# Fitting a minibinder to an HPt domain, swap by swap

The site on this HPt domain-containing protein from Silicimonas posed a mixed chemical problem. A binder had to cover exposed hydrophobic side chains while accommodating many acidic residues and several basic ones. Every structure and binding outcome described here was computed, and none was measured.

Target sequence: MINTNRIDELREEVGPDDLNEVIELFCEEMEETLSTLDQTALQDLPGQLHFLKGSALNLGLDRVSDLCRAEELRLKSDPTVAPDISAIRQAYCDARQILSSL

Starting minibinder, 91 residues: EDKIEKEREFFKRFFENYVRRYAYRLGLDRDEEFREEAEELLDEFYEKMEEILERFRNSGDRREAFREFLRVQARFSGEFESMAEEYKRNR

The two are predicted to dock like this:
């Protein structure tokens, strides 16, 4: 599910001429980060989850941002608990398909 | 240079609009105390923005400047979300 109100805001903020480039750049950075999450030490995961949360907020990927927020907070309170990377990847893949059809 | 100033205005407006709209949705847009906390975060953002613009001035690589800026935007959007939610919880 994509927050289409956020996409409309993003279009206004960056201009219609730059919207696709901005979306693609956010997606490139998120995909690079997601590709390395399961190889990332637990102590370093909160920073990567934080980045994914911020990117998702900007693109209106509300489910992705909610999952990243929850895992970031969980790791800060108990750094020995591994986050659910599979859920985050699935949410991103679902959103990415919808984002590509816009 | 005109190109640097054009990109500076774009980067500033993009983050400032994001912050303003997010604060509005939380009912914090007219909260003076919250505004003061948000300004501290904006100052940090402006420092990072100027570092990016300096590298852009030296390299001329607009696409890389945009990529660096979007990384900063993502980080600061996440920090702003955390700050706003904590502020709302403590208010």
């Amino acid at each position: 599910m994509i927050n289409t109100n956020r996409i409309d805001e993003l279009r206004e903020e960056v201009g219609p001429d730059d919207l696709n480039e901005v979306i693609e750049l956010f997606c490139e950075e998120m995909e690079e980060t997601l590709s390395t999450l399961d190889q990332t030490a637990l102590q370093d995961l909160p920073g990567q989850l934080h980045f994914l949360k911020g990117s998702a907020l900007n693109l209106g990927l509300d489910r992705v941002s909610d999952l990243c927020r929850a895992e970031e907070l969980r790791l800060k309170s108990d750094p020995t608990v591994a986050p659910d990377i599979s859920a985050i990847r699935q949410a991103y893949c679902d959103a990415r398909q919808i984002l590509s059809s816009l | 240079e005109d190109k640097i100033e054009k990109e500076r205005e774009f980067f500033k407006r993009f983050f400032e609009n994001y912050v303003r709209r997010y604060a509005y949705r939380l009912g914090l847009d007219r909260d003076e105390e919250f505004r003061e906390e948000a300004e501290e975060l904006l100052d940090e953002f402006y420092e990072k923005m100027e570092e990016i613009l300096e590298r852009f001035r030296n390299s001329g690589d607009r696409r890389e400047a945009f990529r660096e800026f979007l990384r900063v935007q993502a980080r600061f959007s996440g920090e702003f979300e955390s700050m706003a939610e904590e502020y709302k919880r403590n208010r």

On the binder's first helix, Phe10 and Phe14 covered target Val14, while arginines paired with nearby glutamates. On its third helix, Leu70 rested against target Val22, Leu25 and Phe26, more arginines met glutamates, and Glu81 paired with target Lys53 and Arg69. Each trial was made from, and compared with, the best design so far, called the working design.

## Trial 1: R63M, A74H and R75N

The R63M, A74H and R75N variant's predicted affinity sank far below the working design's. No reliable pose emerged. Binder Arg63 had formed salt bridges with target Glu21 and Glu28, Ala74 had nestled against target Phe51, Gly54 and Ser55, and Arg75 had shared a backbone hydrogen bond with target His50. Lost charge and crowding by histidine were both plausible causes.

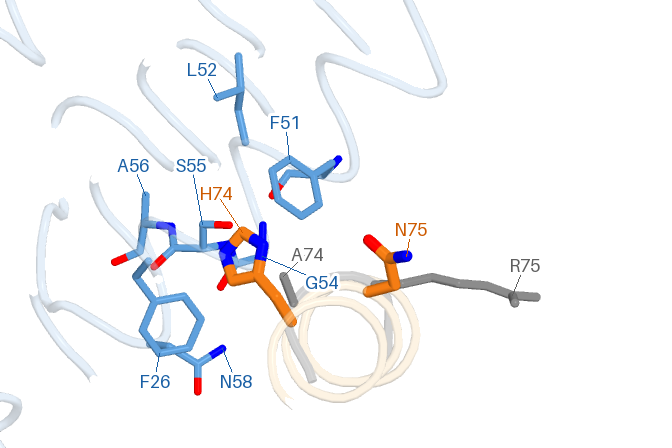
A74H and R75N are laid onto the earlier pose near target Phe51, Gly54 and Ser55, with old side chains gray, new ones orange and target residues blue. These views use one predicted model apiece and draw its polar contacts as dashes; the description keeps to bonds found in a majority of the models.

## Trial 2: F14M and R25L

F14M and R25L left the design about as good a binder in the predictions. Binder Met14 kept contact with target Leu10 and Glu13 and exchanged Val14 for Phe26. Binder Leu25 gave up arginine's salt bridge to target Glu9, a loss perhaps offset by a new one between binder Lys6 and target Asp18. Neither swap was kept.

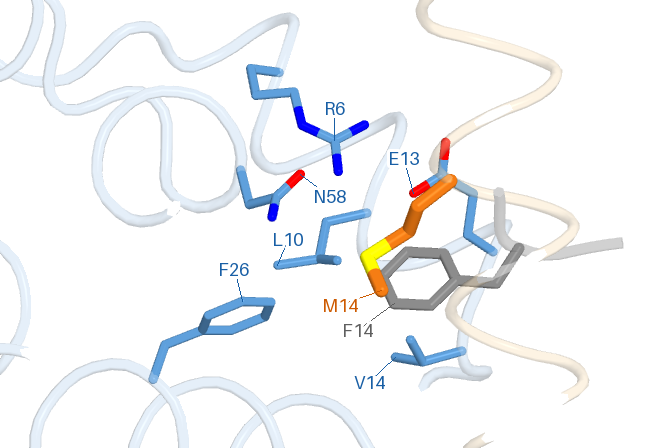
F14M is shown with target Leu10, Glu13, Val14 and Phe26.

## Trial 3: Y18D, R21Y and R63V

The thing to know about Y18D, R21Y and R63V is that they greatly weakened the modelled interaction. Binder position 21 lost its salt bridges to target Glu12 and Glu13, position 63 lost those to target Glu21 and Glu28, and the new Asp18 found no lasting partner. The pose shifted. A more negative binder probably suited this acidic surface poorly.

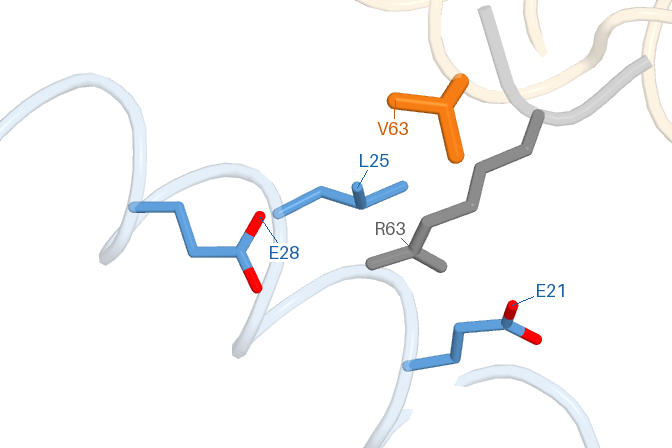
R63V is shown with target Glu21, Leu25 and Glu28.

## Trial 4: R13E, R21Q and A74L

With R13E, R21Q and A74L, computed affinity fell below that of the working design. The new glutamate lay near the target's own Glu13, inviting repulsion, and binder Gln21 lost arginine's salt bridges. Binder Leu74 still reached target Phe51 and Gly54, but in a shifted pose. Charge, bulk or both could have been responsible.

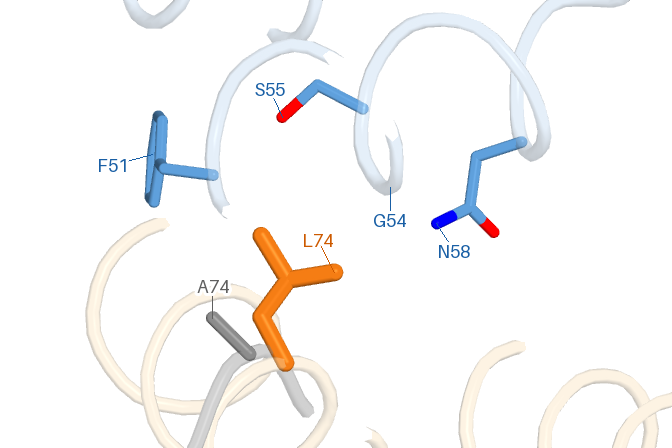
A74L is shown near target Phe51, Gly54 and Ser55, with the old binder laid onto the new pose.

## Trial 5: R71Q

R71Q left the design a much weaker predicted binder. Binder Arg71 had lain against target Phe51 and formed a salt bridge with target Glu29, and the shorter, neutral glutamine held neither. The pose shifted, taking binder Phe14 off target Leu10, Glu13 and Val14. This single swap suggested that the arginine helped position the whole interface.

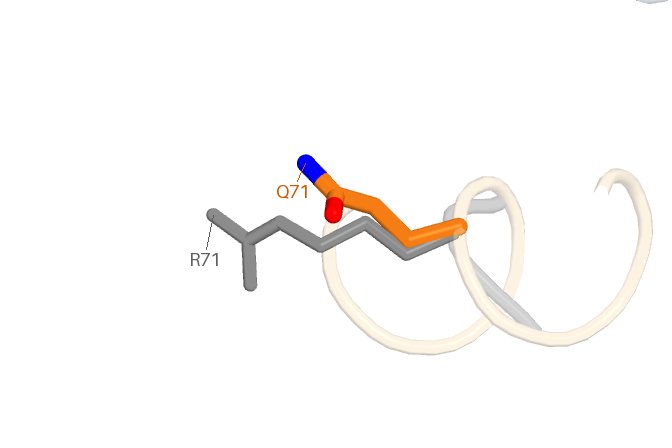
R71Q is shown with the old binder laid onto the new pose and no target residue close enough to draw.

## Trial 6: F10Y, A74G and S77N

Together, F10Y, A74G and S77N weakened the predicted interaction. In a shifted pose, binder Tyr10 hydrogen-bonded to target Arg6 and Asn58. However, binder Asn77 lost serine's hydrogen bond to that same Asn58, and Gly74 only grazed target His50. Gains on the first helix apparently failed to repay losses elsewhere.

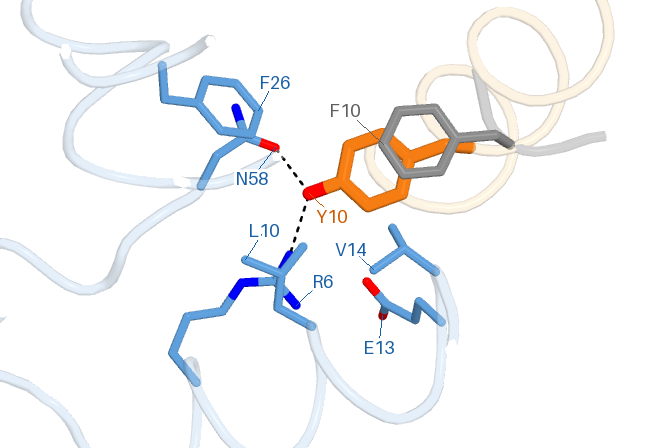
F10Y is shown near target Arg6, Val14 and Asn58, with the old binder laid onto the new pose.

## Trial 7: Q73I and A74V

The Q73I and A74V variant's expected affinity dropped far below the working design's. Binder Ile73 lost glutamine's hydrogen bond to target Asn58, and Val74 kept target Phe51 but lost Gly54 and Ser55. Branched valine may have fitted poorly where alanine had sat close to the target helix, although the swaps were not tested separately.

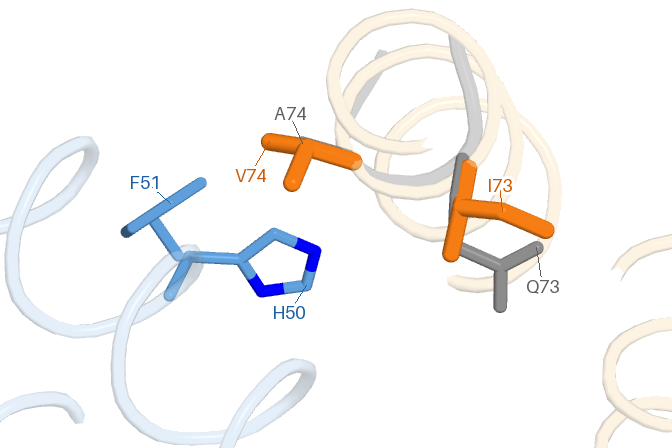
A74V and Q73I are shown near target His50 and Phe51, with the old binder laid onto the new pose.

## Trial 8: N17K

N17K made the design a stronger predicted binder. Like asparagine before it, binder Lys17 leaned against target Glu13. No salt bridge appeared there, but a positive charge probably suited the acidic surroundings. Nearby, binder Phe10 gained contact with target Asp18 and Val22, and Phe14 with target Phe26. N17K entered the working design.

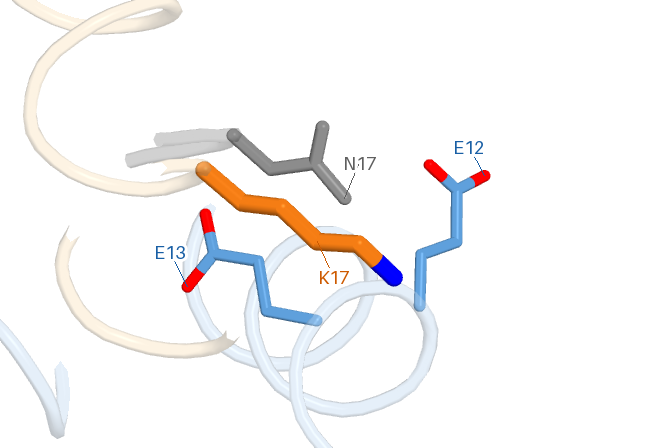
N17K is shown with target Glu12 and Glu13.

## Trial 9: F10V and L70A

The effect of F10V and L70A was to weaken the computed interaction. The binder adopted a different pose, with Val10 on target Leu10 and Ala70 on target Phe51. The larger originals had between them covered target Val14, Val22, Leu25 and Phe26, so shrinking both probably loosened the hydrophobic fit.

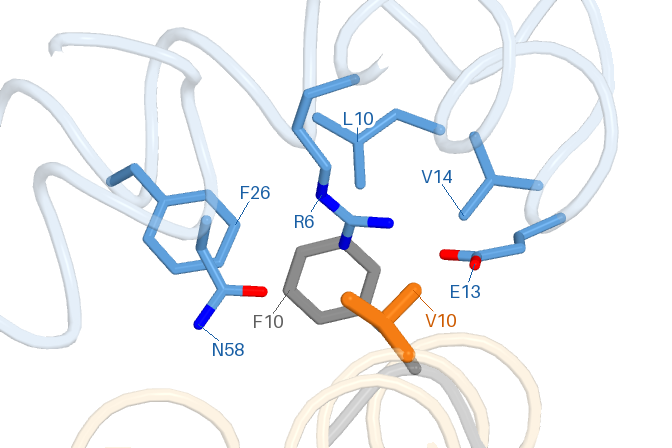
F10V is shown near target Leu10, Val14 and Phe26, with the old binder laid onto the new pose.

## Trial 10: F66L and S82W

The F66L and S82W variant's predicted affinity rose above the working design's. Binder Leu66 preserved the contact with target Leu25. Binder Trp82 traded serine's hydrogen bonds to target Lys53 and Glu72 for broad contact with target His50, Glu72, Leu73 and Lys76. Burial by the large ring was a plausible benefit, though neither swap was isolated. Both were carried forward.

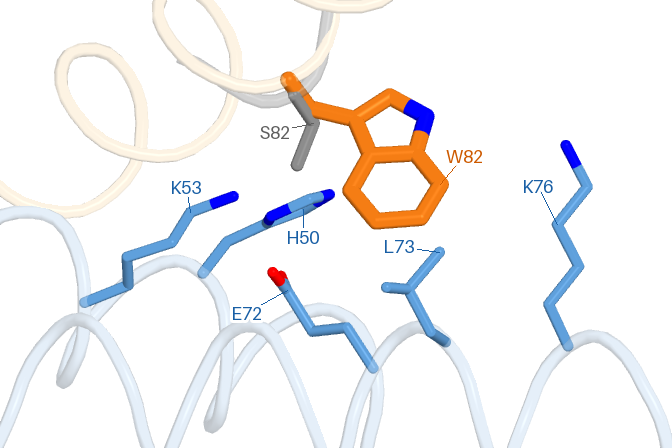
S82W is shown with target His50, Lys53, Glu72, Leu73 and Lys76.

## Trial 11: I4L

I4L left the design a weaker binder in the predictions. Neither side chain at binder position 4 made lasting contact with the target. Binder Phe14 moved from target Val14 and Phe26 toward Arg6 and Glu9, but the contacts did not explain why.

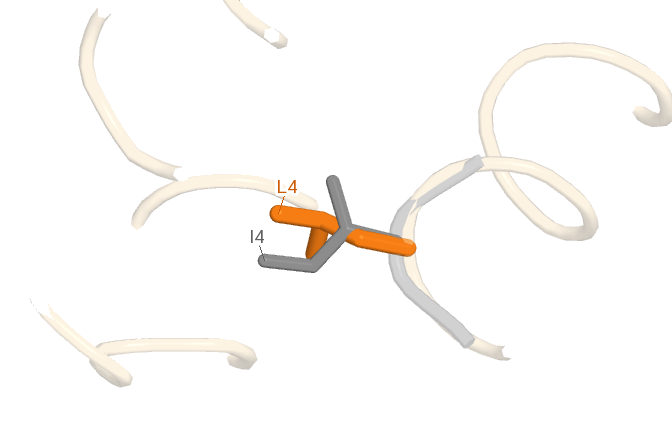
I4L is shown with the old binder laid onto the new pose and no target residue near enough to draw.

## Trial 12: A74G, E79K and E81D

The thing to know about A74G, E79K and E81D is that they strengthened the modelled interaction. Binder Asp81 kept the salt bridges to target Lys53 and Arg69 without glutamate's close approach to target Glu72, which may have eased repulsion. Binder Lys79 stayed against target His50, while Gly74 only skimmed the surface alanine had covered. The credit could not be divided, and all three joined the working design.

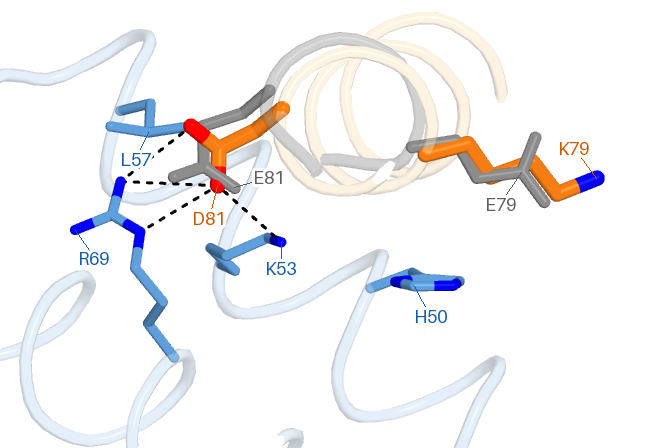
E81D and E79K are shown with target His50, Lys53, Leu57 and Arg69.

## Trial 13: Y22F and L70A

With Y22F and L70A, predicted affinity sank far below that of the working design. Binder Ala70 still touched target Leu25 and Phe26 but no longer reached Val22, and binder Phe22 lost tyrosine's faint contacts with target Leu57 and Arg69. Thinner hydrophobic packing was a likely cost, though the missing hydroxyl could also have mattered.

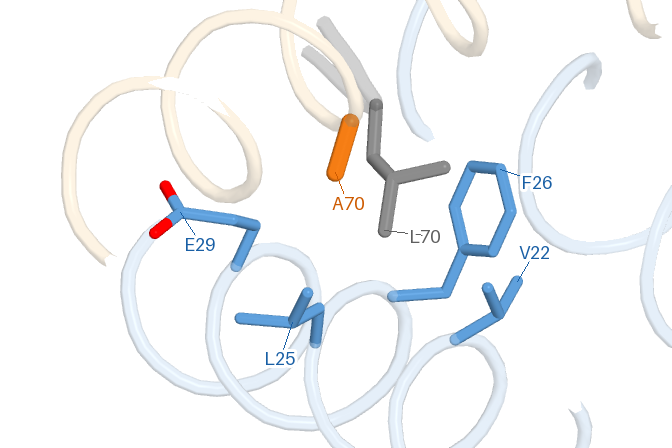
L70A is shown with target Val22, Leu25, Phe26 and Glu29.

## Trial 14: F10Y

F10Y alone made the design a much weaker predicted binder. Binder Tyr10 retained contact with target Val14 and Asp18 and added a hydrogen bond to the Val14 backbone. Meanwhile, binder Arg13 and Lys17 lost their hydrogen bond and salt bridge, respectively, to target Glu12. Accommodating the hydroxyl may have cost more than its new bond returned.

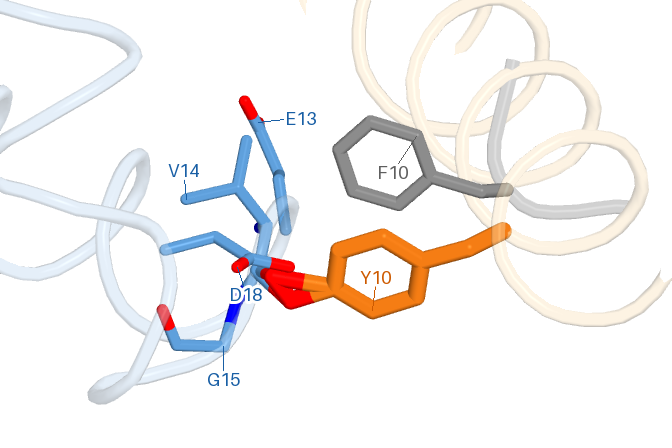
F10Y is shown with target Glu13, Val14, Gly15 and Asp18.

## Trial 15: F10Y and Y18I

Combined, F10Y and Y18I sharply weakened the computed interaction. Binder Tyr10 hydrogen-bonded to target Asp18 and the Val14 backbone, yet the links to target Glu12 from binder Arg13 and Lys17 vanished again. Binder Ile18 touched target Glu13 instead of Arg6 and Asn58, and apparently offered no rescue.

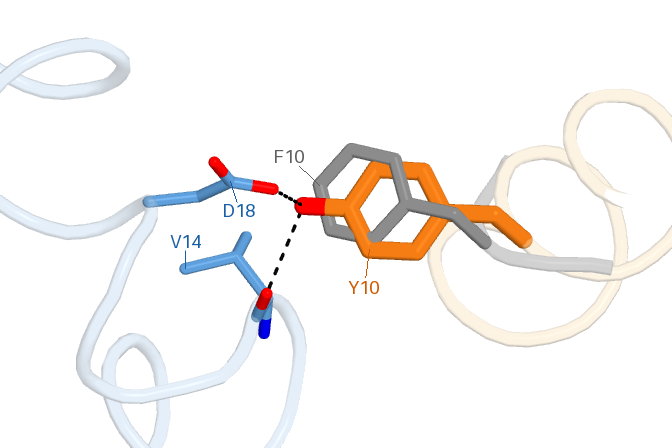
F10Y is shown with target Val14 and Asp18.

## Trial 16: Q73L

The Q73L variant's predicted affinity stayed about level with the working design's. Binder Leu73 gave up the hydrogen bond to target Asn58 and only brushed that residue and target Phe26. The bond seemed dispensable, perhaps because binder Ser77 also supplied one. The working design kept Gln73.

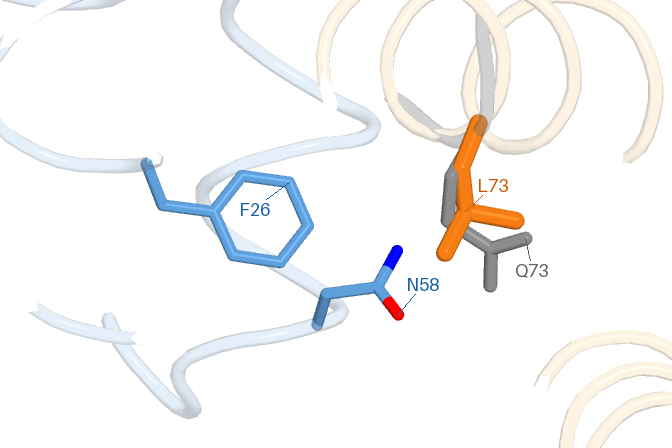
Q73L is shown with target Phe26 and Asn58.

## Trial 17: Y22F, L70A and S77V

Y22F, L70A and S77V left the design a far weaker binder in the predictions. Binder Ala70 kept target Phe26 but lost Val22 and Leu25, and binder Phe22 had no stable partner. Binder Val77 met target Gly54 and Leu57 but lacked serine's hydroxyl for bonding to target Asn58. Both hydrophobic and polar losses may have contributed.

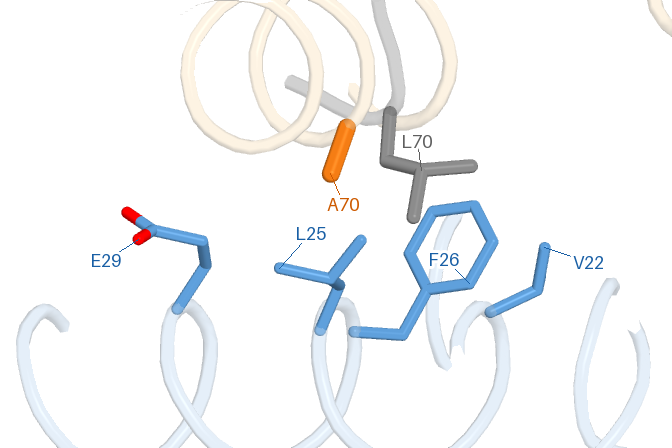
L70A is shown beside target Val22, Leu25 and Phe26.

## Trial 18: R63S, G78M and D81M

The effect of R63S, G78M and D81M was a large weakening of the modelled interaction, and the binder could not be placed reliably. Its Arg63 had paired with target Glu21, Glu24 and Glu28, and its Asp81 with target Lys53 and Arg69. Besides those lost charges, crowding was possible at binder position 78, where glycine had sat close enough for a backbone hydrogen bond with target Lys53.

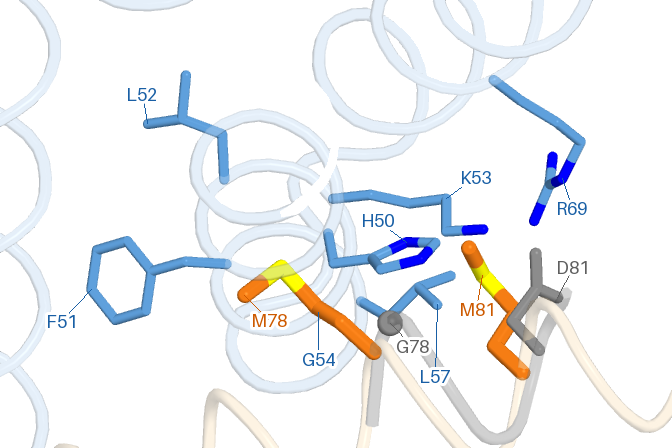
D81M and G78M are laid onto the earlier pose near target Lys53, Gly54, Leu57 and Arg69.

## Trial 19: F10Y, K12E and Y18V

The F10Y, K12E and Y18V variant's expected affinity fell below the working design's. Binder Tyr10 again bonded to target Val14 and Asp18 as binder Arg13 and Lys17 lost their bonds to target Glu12. Binder Val18 gave up target Arg6 and Asn58, while position 12 had no steady contact before or after. The contacts did not explain why this loss was milder than with F10Y alone.

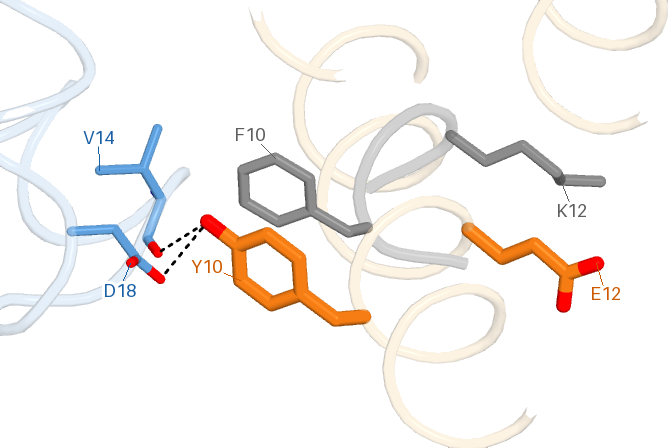
F10Y and K12E are shown with target Val14 and Asp18.

## The final design

The best design came from trial 12 and carried N17K, F66L, A74G, E79K, E81D and S82W. It was predicted to bind far better than the starting design, with a confidently modelled interface.

Final sequence: EDKIEKEREFFKRFFEKYVRRYAYRLGLDRDEEFREEAEELLDEFYEKMEEILERFRNSGDRREALREFLRVQGRFSGKFDWMAEEYKRNR

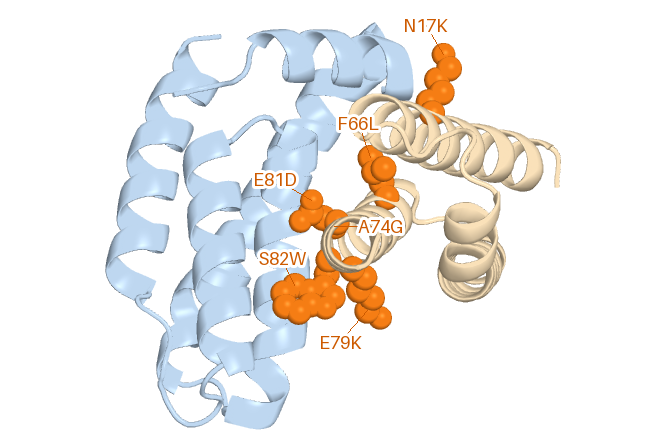
The whole final complex shows the target in pale blue and the binder in pale orange, with side chains that differ from the start as orange spheres.

## What this target wants from a binder

The predictions favored hydrophobic coverage bordered by matching charges. Binder Phe10, Phe14, Leu66 and Leu70 covered the target surface formed by Leu10, Val14, Val22, Leu25 and Phe26. Positive side chains at binder positions 17, 21, 63, 67 and 71 met the surrounding glutamates, with single swaps supporting Lys17 and Arg71 most directly.

Farther along the binder's third helix, the predictions favored small residues at 74, 77 and 78, a short acid at 81 facing target Lys53 and Arg69, and a broad aromatic at 82 beside target His50 and Leu73. These preferences rested on combined swaps. Binder positions 14, 25 and 73 tolerated some change.

The predictions argued against tyrosine at binder position 10, despite its added hydrogen bonds, and against glutamine at 71 or leucine at 4. They also disfavored combinations that shrank Leu70, put anything larger than alanine at 74, or removed the charge of Arg21 or Arg63.